Mutating a nanobody against a protein-tyrosine-phosphatase

The target was a protein-tyrosine-phosphatase from Actinomycetota.

Target sequence: MKRTWENYTRIYMYSENQSNYLQSVRRSEAISVHLVCLGNICRSPLANALLANKCADLTKPKVAVDSSGTGPWHVGEDASAFSIQVWQEAGYKYQHKAKQFKDSFFKQHDLILAMDLSNRAALVKLAKSEEDKNKILMFLSFDPELQNIDPEGEDAHQLSVPDPYGMELAEYKKVLDMLERAADGFKSWVNS

Starting nanobody, numbered sequentially along the chain: QVQLQESGGGLVQAGGSLRLSCAASGRTFRLYIMGWFRQAPGKEREFVATIERYDDNTYYTDSVKGRFTISRDNAKNTVYLQMNSLKPDDTAVYYCAAALNWLNFDDNPGDYDYWGQGTQVTVSS

Computed backbone of the complex, before any changes:
């Protein structure tokens, strides 16, 4: 019996080269995942907390998680107090110190996962080779409900996590829910 | 898994220098956050220094800032601790440790998954 395309293409809307790269990464003994937002204090630290804790019981592949921001403004700072609050209330443990994305991170990580389309565009602009570009995906592409959205298509905005900076706790809780679905989807994807 | 082995300990006079090395086994060394801890007799194991996997971010306990330098060489699967201006209070067994992710950060050794056997550093006055 033939394998169906549904099982083969769970993250459907990336190039053939990126899809082939993802298959090779998923089968490796360990994966280095780098999460990227603007300031590295609200979204990507929260995603880091979720993904590292959810993947902590995996032994093959082992999943190493870290994060950075495309902007320099918060380097050395803790995560936003509301981000810390929501991941602690959800039962996750994580300590964060903000850093800025560097070009060398392309060689140092297997996957580079953007929080929004602006982050993705900045990363694509920094990438100097097709090998580096193949590492760049949207974190929300791992949400099973969003797997059919083309990151370069008309609905690509659905793959963006809103920036909650300067907003109330309720916005951080909405961000947590979005990131939880994507983190669970990521874990399912590495286990499939 | 990862196995860690320290070397370079010994006896040194106050004001002197030592360089500790920690050799790691395994193909995934590049993914680990690496740290040094120390334990003096009758005291709890304390944090000394840590270095993140792929950048120049290093962290030090206050008592060693400006005197100790942590570094790593991923091609050699090795982390180093250069200890300068040594004081008798630096006398301890020094342990190399590795963590995949920082889940319970602060001075807690429980965040580190793998540990070496330790190397003795003794600083005489």
């Amino acid at each position: 019996m033939k394998r169906t395309w549904e099982n083969y293409t769970r993250i459907y809307m990336y190039s053939e080269n990126q899809s082939n790269y993802l298959q090779s990464v998923r089968r490796s003994e360990a994966i280095s995942v780098h999460l990227v937002c603007l300031g590295n204090i609200c979204r990507s630290p929260l995603a880091n907390a979720l993904l590292a804790n959810k993947c902590a019981d995996l032994t093959k592949p082992k999943v190493a998680v870290d994060s950075s921001g495309t902007g320099p403004w918060h380097v050395g700072e803790d995560a936003s107090a509301f981000s810390i609050q929501v991941w602690q209330e959800a039962g996750y443990k994580y300590q964060h110190k903000a850093k800025q994305f560097k070009d060398s991170f392309f060689k140092q990580h297997d996957l580079i996962l953007a929080m929004d389309l602006s982050n993705r565009a900045a990363l694509v602009k920094l990438a100097k080779s097709e090998e580096d570009k193949n590492k760049i995906l949207m974190f929300l592409s791992f949400d099973p409900e969003l797997q059919n959205i083309d990151p370069e298509g008309e609905d690509a905005h659905q793959l963006s996590v809103p920036d909650p900076y300067g907003m109330e706790l309720a916005e951080y809780k909405k961000v947590l829910d979005m990131l939880e679905r994507a983190a669970d989807g990521f874990k399912s994807w590495v286990n499939s | 898994q990862v196995q860690l082995q320290e070397s370079g300990g010994g006896l040194v006079q106050a004001g002197g220098s030592l360089r500790l090395s920690c050799a790691a086994s395994g193909r995934t060394f590049r993914l680990y956050i690496m740290g040094w801890f120390r334990q003096a007799p009758g005291k709890e194991r304390e944090f000394v220094a840590t270095i993140e996997r792929y950048d120049d971010n290093t962290y030090y306990t206050d008592s060693v800032k400006g005197r100790f330098t942590i570094s790593r060489d991923n091609a050699k699967n090795t982390v180093y601790l250069q200890m300068n201006s040594l004081k008798p209070d630096d006398t301890a067994v020094y342990y190399c440790a590795a963590a995949l992710n920082w889940l319970n950060f602060d001075d807690n050794p429980g965040d580190y998954d793998y540990w070496g056997q330790g190397t003795q550093v003794t600083v005489s006055s």

All structures and binding effects described here were computed, not measured.

1. For L103->M/F105->H in CDR3, the predicted binding verdict was neutral. Binder residue 103 kept its backbone hydrogen bond to target Y94 while its side chain shifted from target A52 to N53. The histidine lay against target Q95, as the phenylalanine had, and added a hydrogen bond without net benefit. The starting design remained the running best.

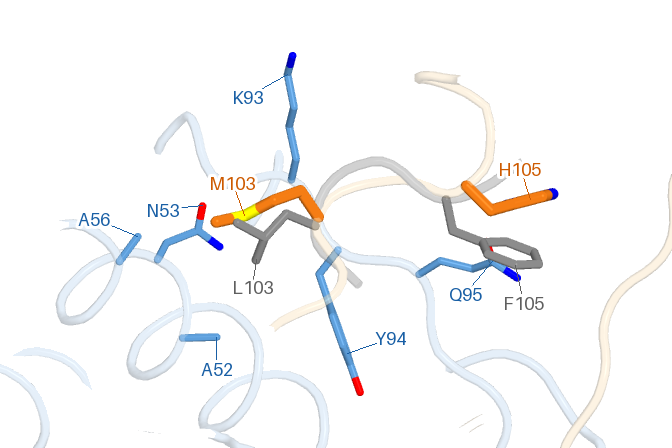
L103->M/F105->H, with old side chains gray, new ones orange and target residues, including A52, N53, Y94 and Q95, blue. These views use one predicted model apiece and draw its polar contacts as dashes; some don't hold up in repeat predictions, and the text doesn't count them.

2. With L31->W/Y54->D, the binder was expected to bind far less avidly. In CDR1, L31 had rested on target strand residues A30 and S32, and in CDR2, Y54 had leaned on target Q108 and H109. The variant could not be placed reliably, so neither the added bulk nor the added charge could be singled out.

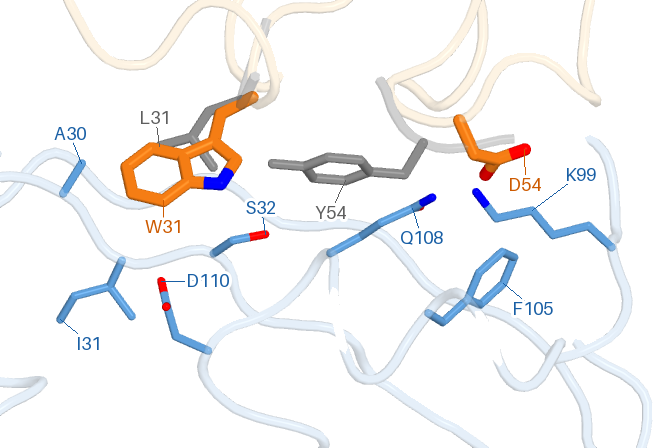
L31->W/Y54->D near target A30, S32, F105, Q108 and D110.

3. N101->Y/W102->L in CDR3 seemed to hurt predicted binding severely. Binder N101 had touched target A52 and hydrogen-bonded to the backbone of V63 and V65, whereas W102 only grazed the target. Tyrosine may have been too large for the asparagine's site, but no dependable pose emerged to show this.

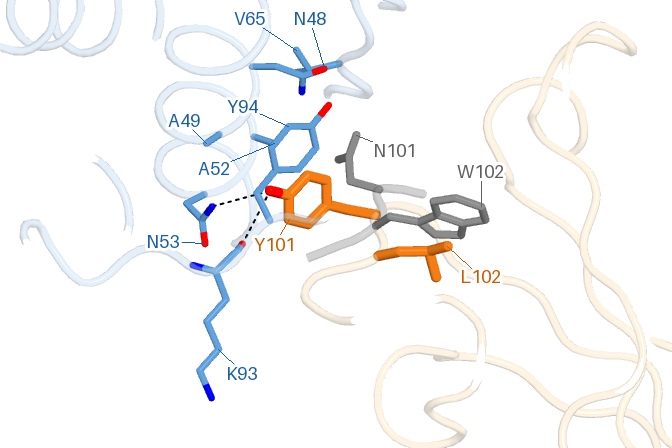
N101->Y/W102->L near target A52, N53, V65 and Y94.

4. The binder with Y54->P/N57->S in CDR2 was a stronger predicted hit than the running best, and both mutations were carried forward. Where tyrosine had met target Q108 and H109, proline nestled among D66, K99, F105 and H109, its backbone hydrogen-bonding to Q108. Binder D55 gained packing against target K99, while residue 57 lost a faint contact there. The compact, rigid proline plausibly seated the loop more closely, though it was not tested alone.

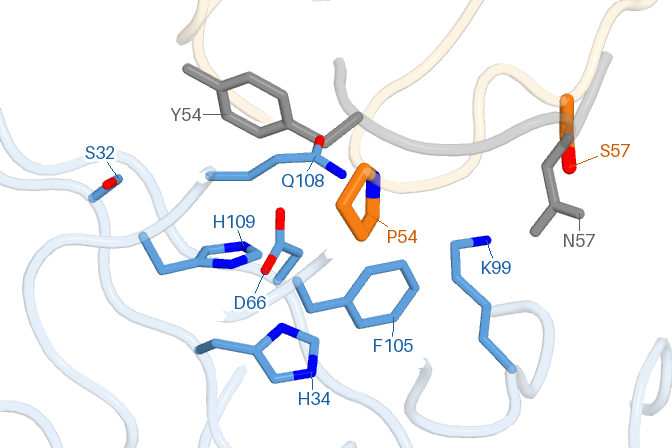
Y54->P/N57->S near target D66, K99, F105, Q108 and H109.

5. For P54->R/F105->L, the computed verdict was strongly unfavorable. The arginine formed a salt bridge with target D66 but brought its positive charge close to target K99, and binder D55 lost its packing on target K99 and F105. In CDR3, the leucine only brushed target Q95, where the phenylalanine had provided packing and a backbone hydrogen bond. Repulsion and lost packing probably outweighed the new bridge.

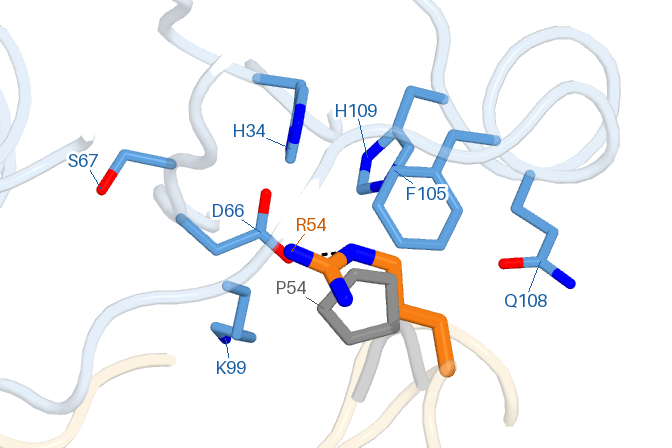
P54->R near target D66, K99, F105 and Q108.

6. With L31->I/L100->I, the binder was predicted to bind more avidly, and it became the running best. In CDR3, I100 lay against target K62 and A64 just as leucine had, while in CDR1, I31 touched target S32 and A64 more lightly than before. Isoleucine branches closer to the backbone than leucine, but the contacts did not explain the gain.

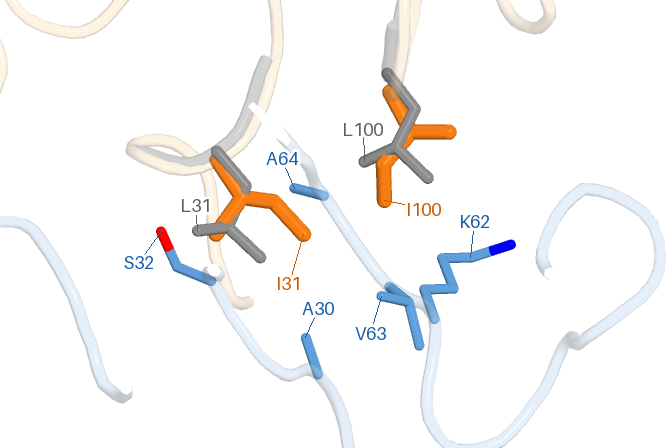
L31->I/L100->I near target A30, S32, K62 and A64.

7. R53->Y/N104->Y appeared to damage modelled binding badly, leaving no trustworthy pose. In CDR2, R53 had gripped a target strand by resting on A64, hydrogen-bonding to the V65 backbone and forming a salt bridge with D66. Binder N104 had only skimmed target K93 and Q95. Since tyrosine cannot supply a positive charge, losing the arginine was the likelier cause.

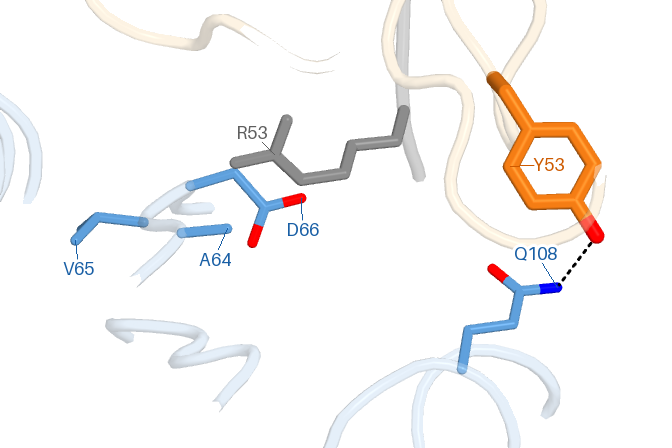
R53->Y near target A64, V65, D66 and Q108.

8. The binder with N104->G/D111->E in CDR3 was computed to be a stronger hit than the running best, which it replaced. The glycine only grazed target Q95, much like the asparagine, and residue 111 had no lasting target contact in either form. Elsewhere, binder R30 gained contact with target Q108, and binder T28 left target A30. Glycine may have eased the loop's conformation, but the contacts gave no clear reason.

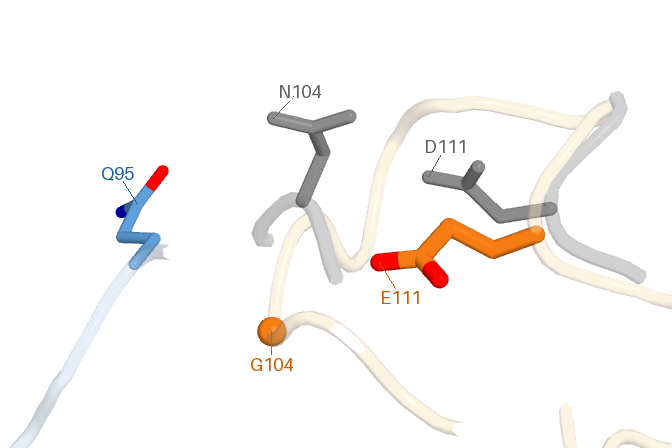
N104->G/D111->E near target Q95, with the old binder laid onto the new pose.

9. For P54->L/F105->Y, the predicted verdict was unfavorable. The leucine still reached target D66, K99 and F105 but lacked proline's contact with H109 and backbone hydrogen bond to Q108. Binder D55 also slipped off target F105. In CDR3, the phenylalanine had spanned target K93, Y94 and Q95, whereas the more polar tyrosine met only Q95. Either loss could have contributed.

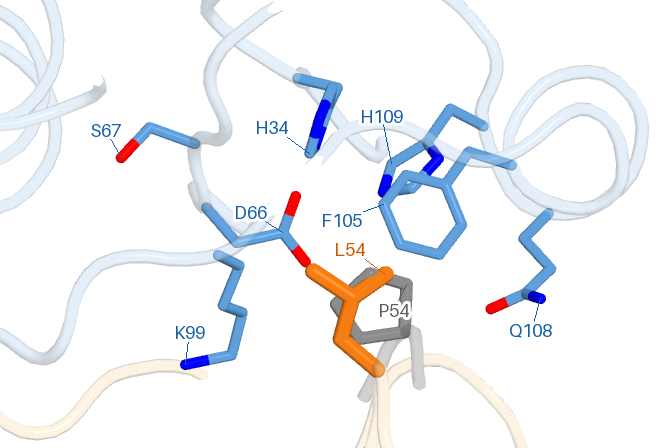
P54->L near target D66, K99, F105, Q108 and H109.

10. With I31->H/I100->K, the binder was expected to bind much less avidly, and its placement was uncertain. Binder I31 had sat against target S32, and I100 against target K62 and A64. A lysine beside K62 might have replaced nonpolar packing with charge repulsion, although the histidine could also have been responsible.

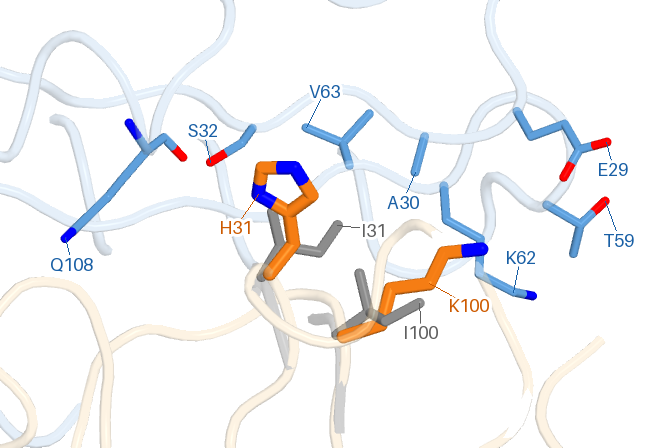
I31->H/I100->K laid onto the earlier design's pose, near target A30, S32, K62 and V63.

11. R53->N/N101->I seemed to hurt computed binding greatly, and no reliable pose was found. Asparagine is short and neutral, so it could not replace the salt bridge from binder R53 to target D66. Isoleucine's side chain could not make the hydrogen bonds that binder N101 had formed with the target backbone at A52 and V63. The two effects could not be separated.

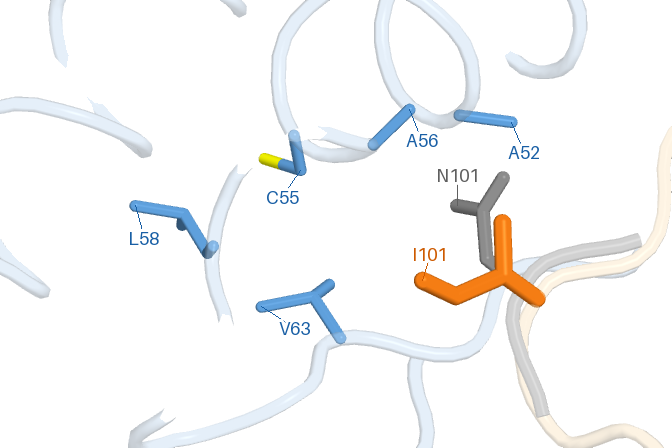
N101->I near target A52, A56 and V63.

12. The binder with I100->L/N101->Q/W102->L/N108->K in CDR3 was a comparable predicted hit to the running best, which stayed. L100 added target V63 to the K62 and A64 contacts, and Q101 kept an amide bonded to the target backbone, now at V63 and V65. Binder residues 102 and 108 made little or no contact. The salt bridge to target K99 passed from binder E52 to D55, and binder P54 lost its hydrogen bond to target Q108. Gains and losses apparently balanced. Tolerance of W102->L here pointed toward N101->Y as the problem in trial 3.

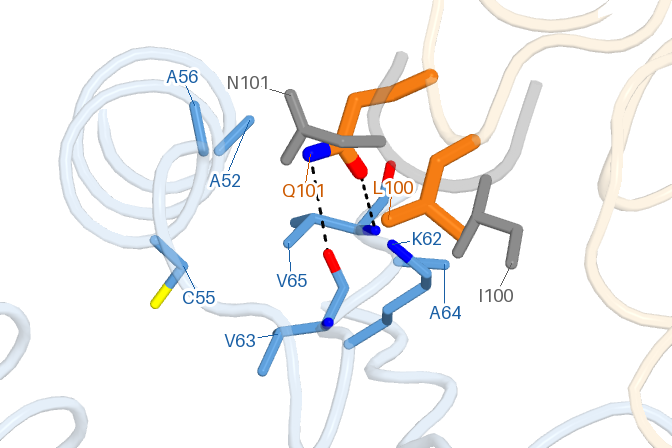
I100->L/N101->Q near target A52, K62, V63, A64 and V65.

13. For S57->D/L103->I, the modelled verdict was heavily unfavorable. Binder D57, despite its complementary charge, touched target K99 as faintly as serine had. Binder residue 103 exchanged target A52 for K93, and its backbone hydrogen bond moved from target Q95 to Y94. Binder R30 also left target Q108. These modest shifts did not explain so large a drop.

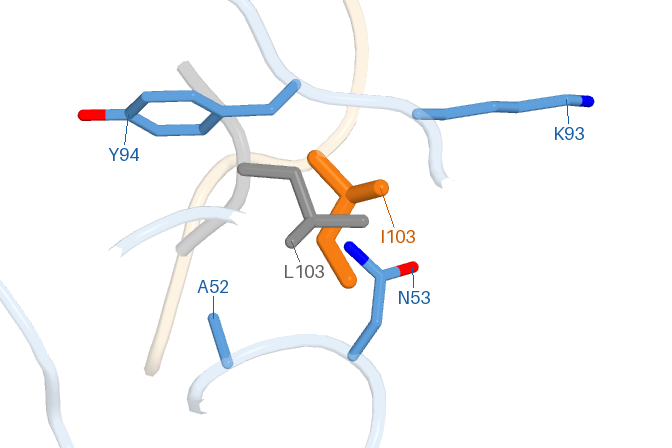
L103->I near target A52, N53, K93 and Y94.

14. With D55->M/Y114->D, the binder was predicted to bind less avidly. In CDR2, methionine kept the aspartate's contact with target F105 but not with K99, and neighboring P54 lost target H109. In CDR3, residue 114 gave up a light touch on target K62. An acidic side chain probably suited the surroundings of K99 better than a nonpolar one.

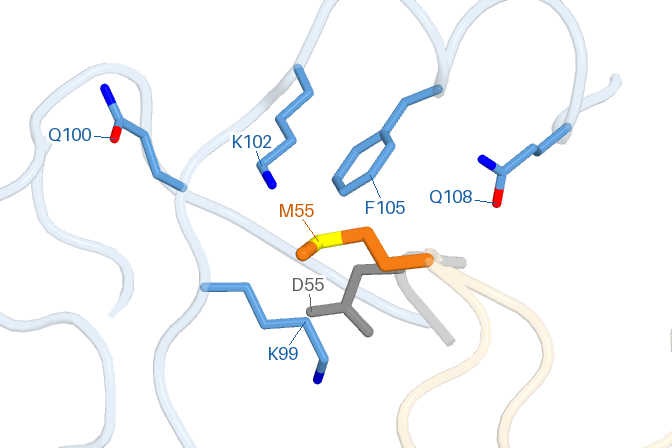
D55->M near target K99, K102, F105 and Q108.

15. R30->G/P54->F/S57->N/L103->F seemed to hurt predicted binding. Glycine removed the CDR1 contact with target Q108. Binder F54 sat on target Q108 and H109 like the original tyrosine, giving up D66, K99 and F105, which suggested that a large ring could not occupy proline's niche. The salt bridge to target K99 again moved from binder E52 to D55. New contacts from N57 to target K97 and from F103 to target K93 did not compensate.

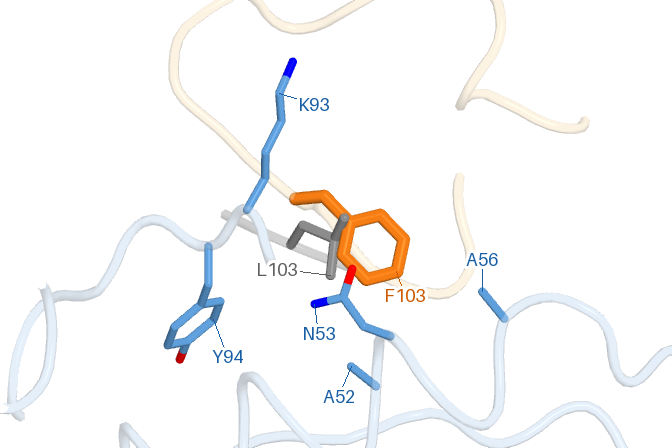
L103->F near target A52, N53, K93 and Y94.

16. The binder with E52->D/R53->S in CDR2 was a far weaker predicted hit than the running best. The shorter D52 preserved the salt bridge to target K99. S53, however, lost the arginine's whole hold on target A64, V65 and D66 and merely brushed Q108. This was the clearest sign that R53 served as an anchor.

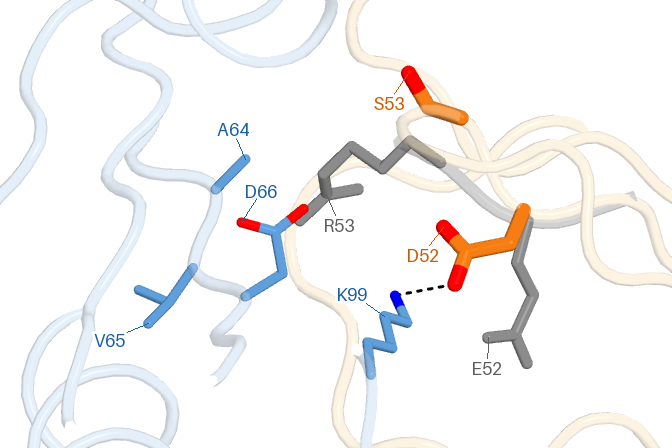
E52->D/R53->S near target A64, V65, D66 and K99.

17. For I31->E/R53->Y/P54->V/W102->M, the computed verdict was sharply unfavorable, with no credible pose. Binder I31 had contacted target S32 and W102 had been marginal, while R53 and P54 had together covered the patch around target D66. Replacing that pair was a plausible cause, though no single mutation could be blamed.

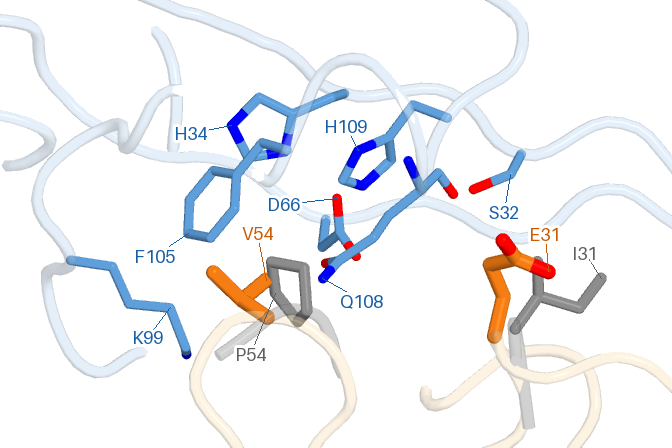
I31->E/P54->V laid onto the earlier design's pose, near target S32, D66, K99, Q108 and H109.

18. With R27->K/I31->R/I100->Y/N101->V, the binder was expected to bind more avidly, and all four mutations were kept. Binder R31 retained target S32 and reached further, touching H109, hydrogen-bonding to the Q108 backbone and forming a salt bridge with D110. Binder Y100 spread from target K62 and A64 onto A30, I31 and V63, and hydrogen-bonded to the backbone of target I31. Binder E52 and D106 gained salt bridges with target K97. In exchange, binder residue 27 lost its salt bridge with target E29, and V101 kept contact with target A56 without the asparagine's hydrogen bonds. The longer reach of arginine and tyrosine probably outweighed those losses.

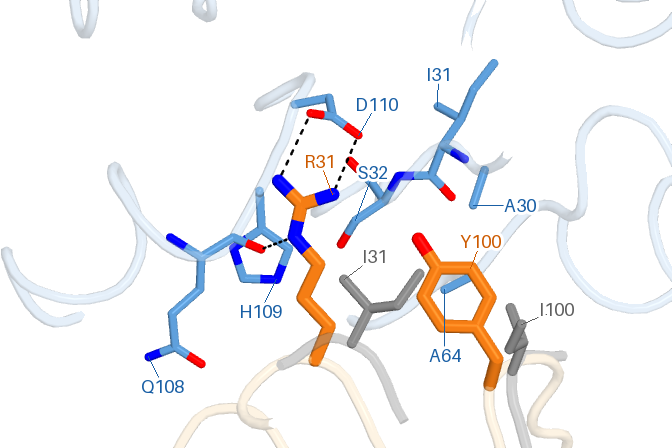
I31->R/I100->Y near target A30, I31, S32, A64, Q108 and D110.

The design from trial 18 was the overall best, predicted to bind far better than the start. Relative to the starting nanobody, it carried R27->K/L31->R/Y54->P/N57->S/L100->Y/N101->V/N104->G/D111->E.

Final sequence: QVQLQESGGGLVQAGGSLRLSCAASGKTFRRYIMGWFRQAPGKEREFVATIERPDDSTYYTDSVKGRFTISRDNAKNTVYLQMNSLKPDDTAVYYCAAAYVWLGFDDNPGEYDYWGQGTQVTVSS

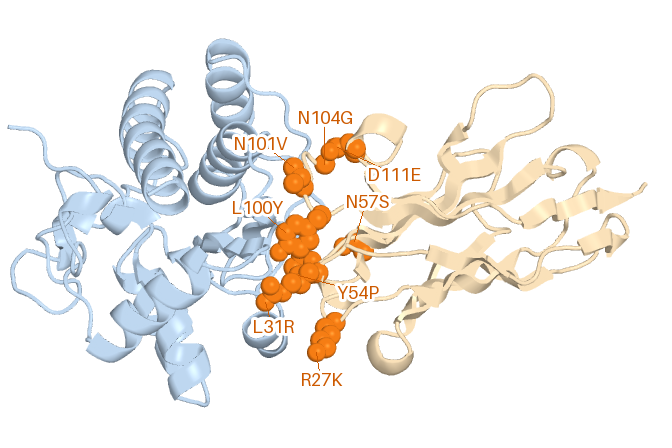
The final complex, with the target pale blue, the binder pale orange and side chains that differ from the start shown as orange spheres.

The predictions favored a binder anchored through CDR2, with arginine at 53 against target D66, compact proline at 54, and acidic residues at 52 and 55 toward the target loop bearing K97 and K99. They also favored a long, positive side chain at binder position 31, reaching target D110, and tyrosine at 100, lying across the target strands and bonding to their backbone. Binder position 101 accepted an amide or a small valine, so its hydrogen bonds appeared dispensable. Binder L103 and F105 held the target loop from K93 to Q95, with methionine and histidine tolerated in their place.

The predictions disfavored every variant that removed R53 or replaced P54, along with those carrying tryptophan, histidine or glutamate at binder position 31, methionine at 55, lysine at 100, tyrosine or isoleucine at 101, or the pair S57->D/L103->I. Because mutations always came in groups, each preference at a single position remained an inference.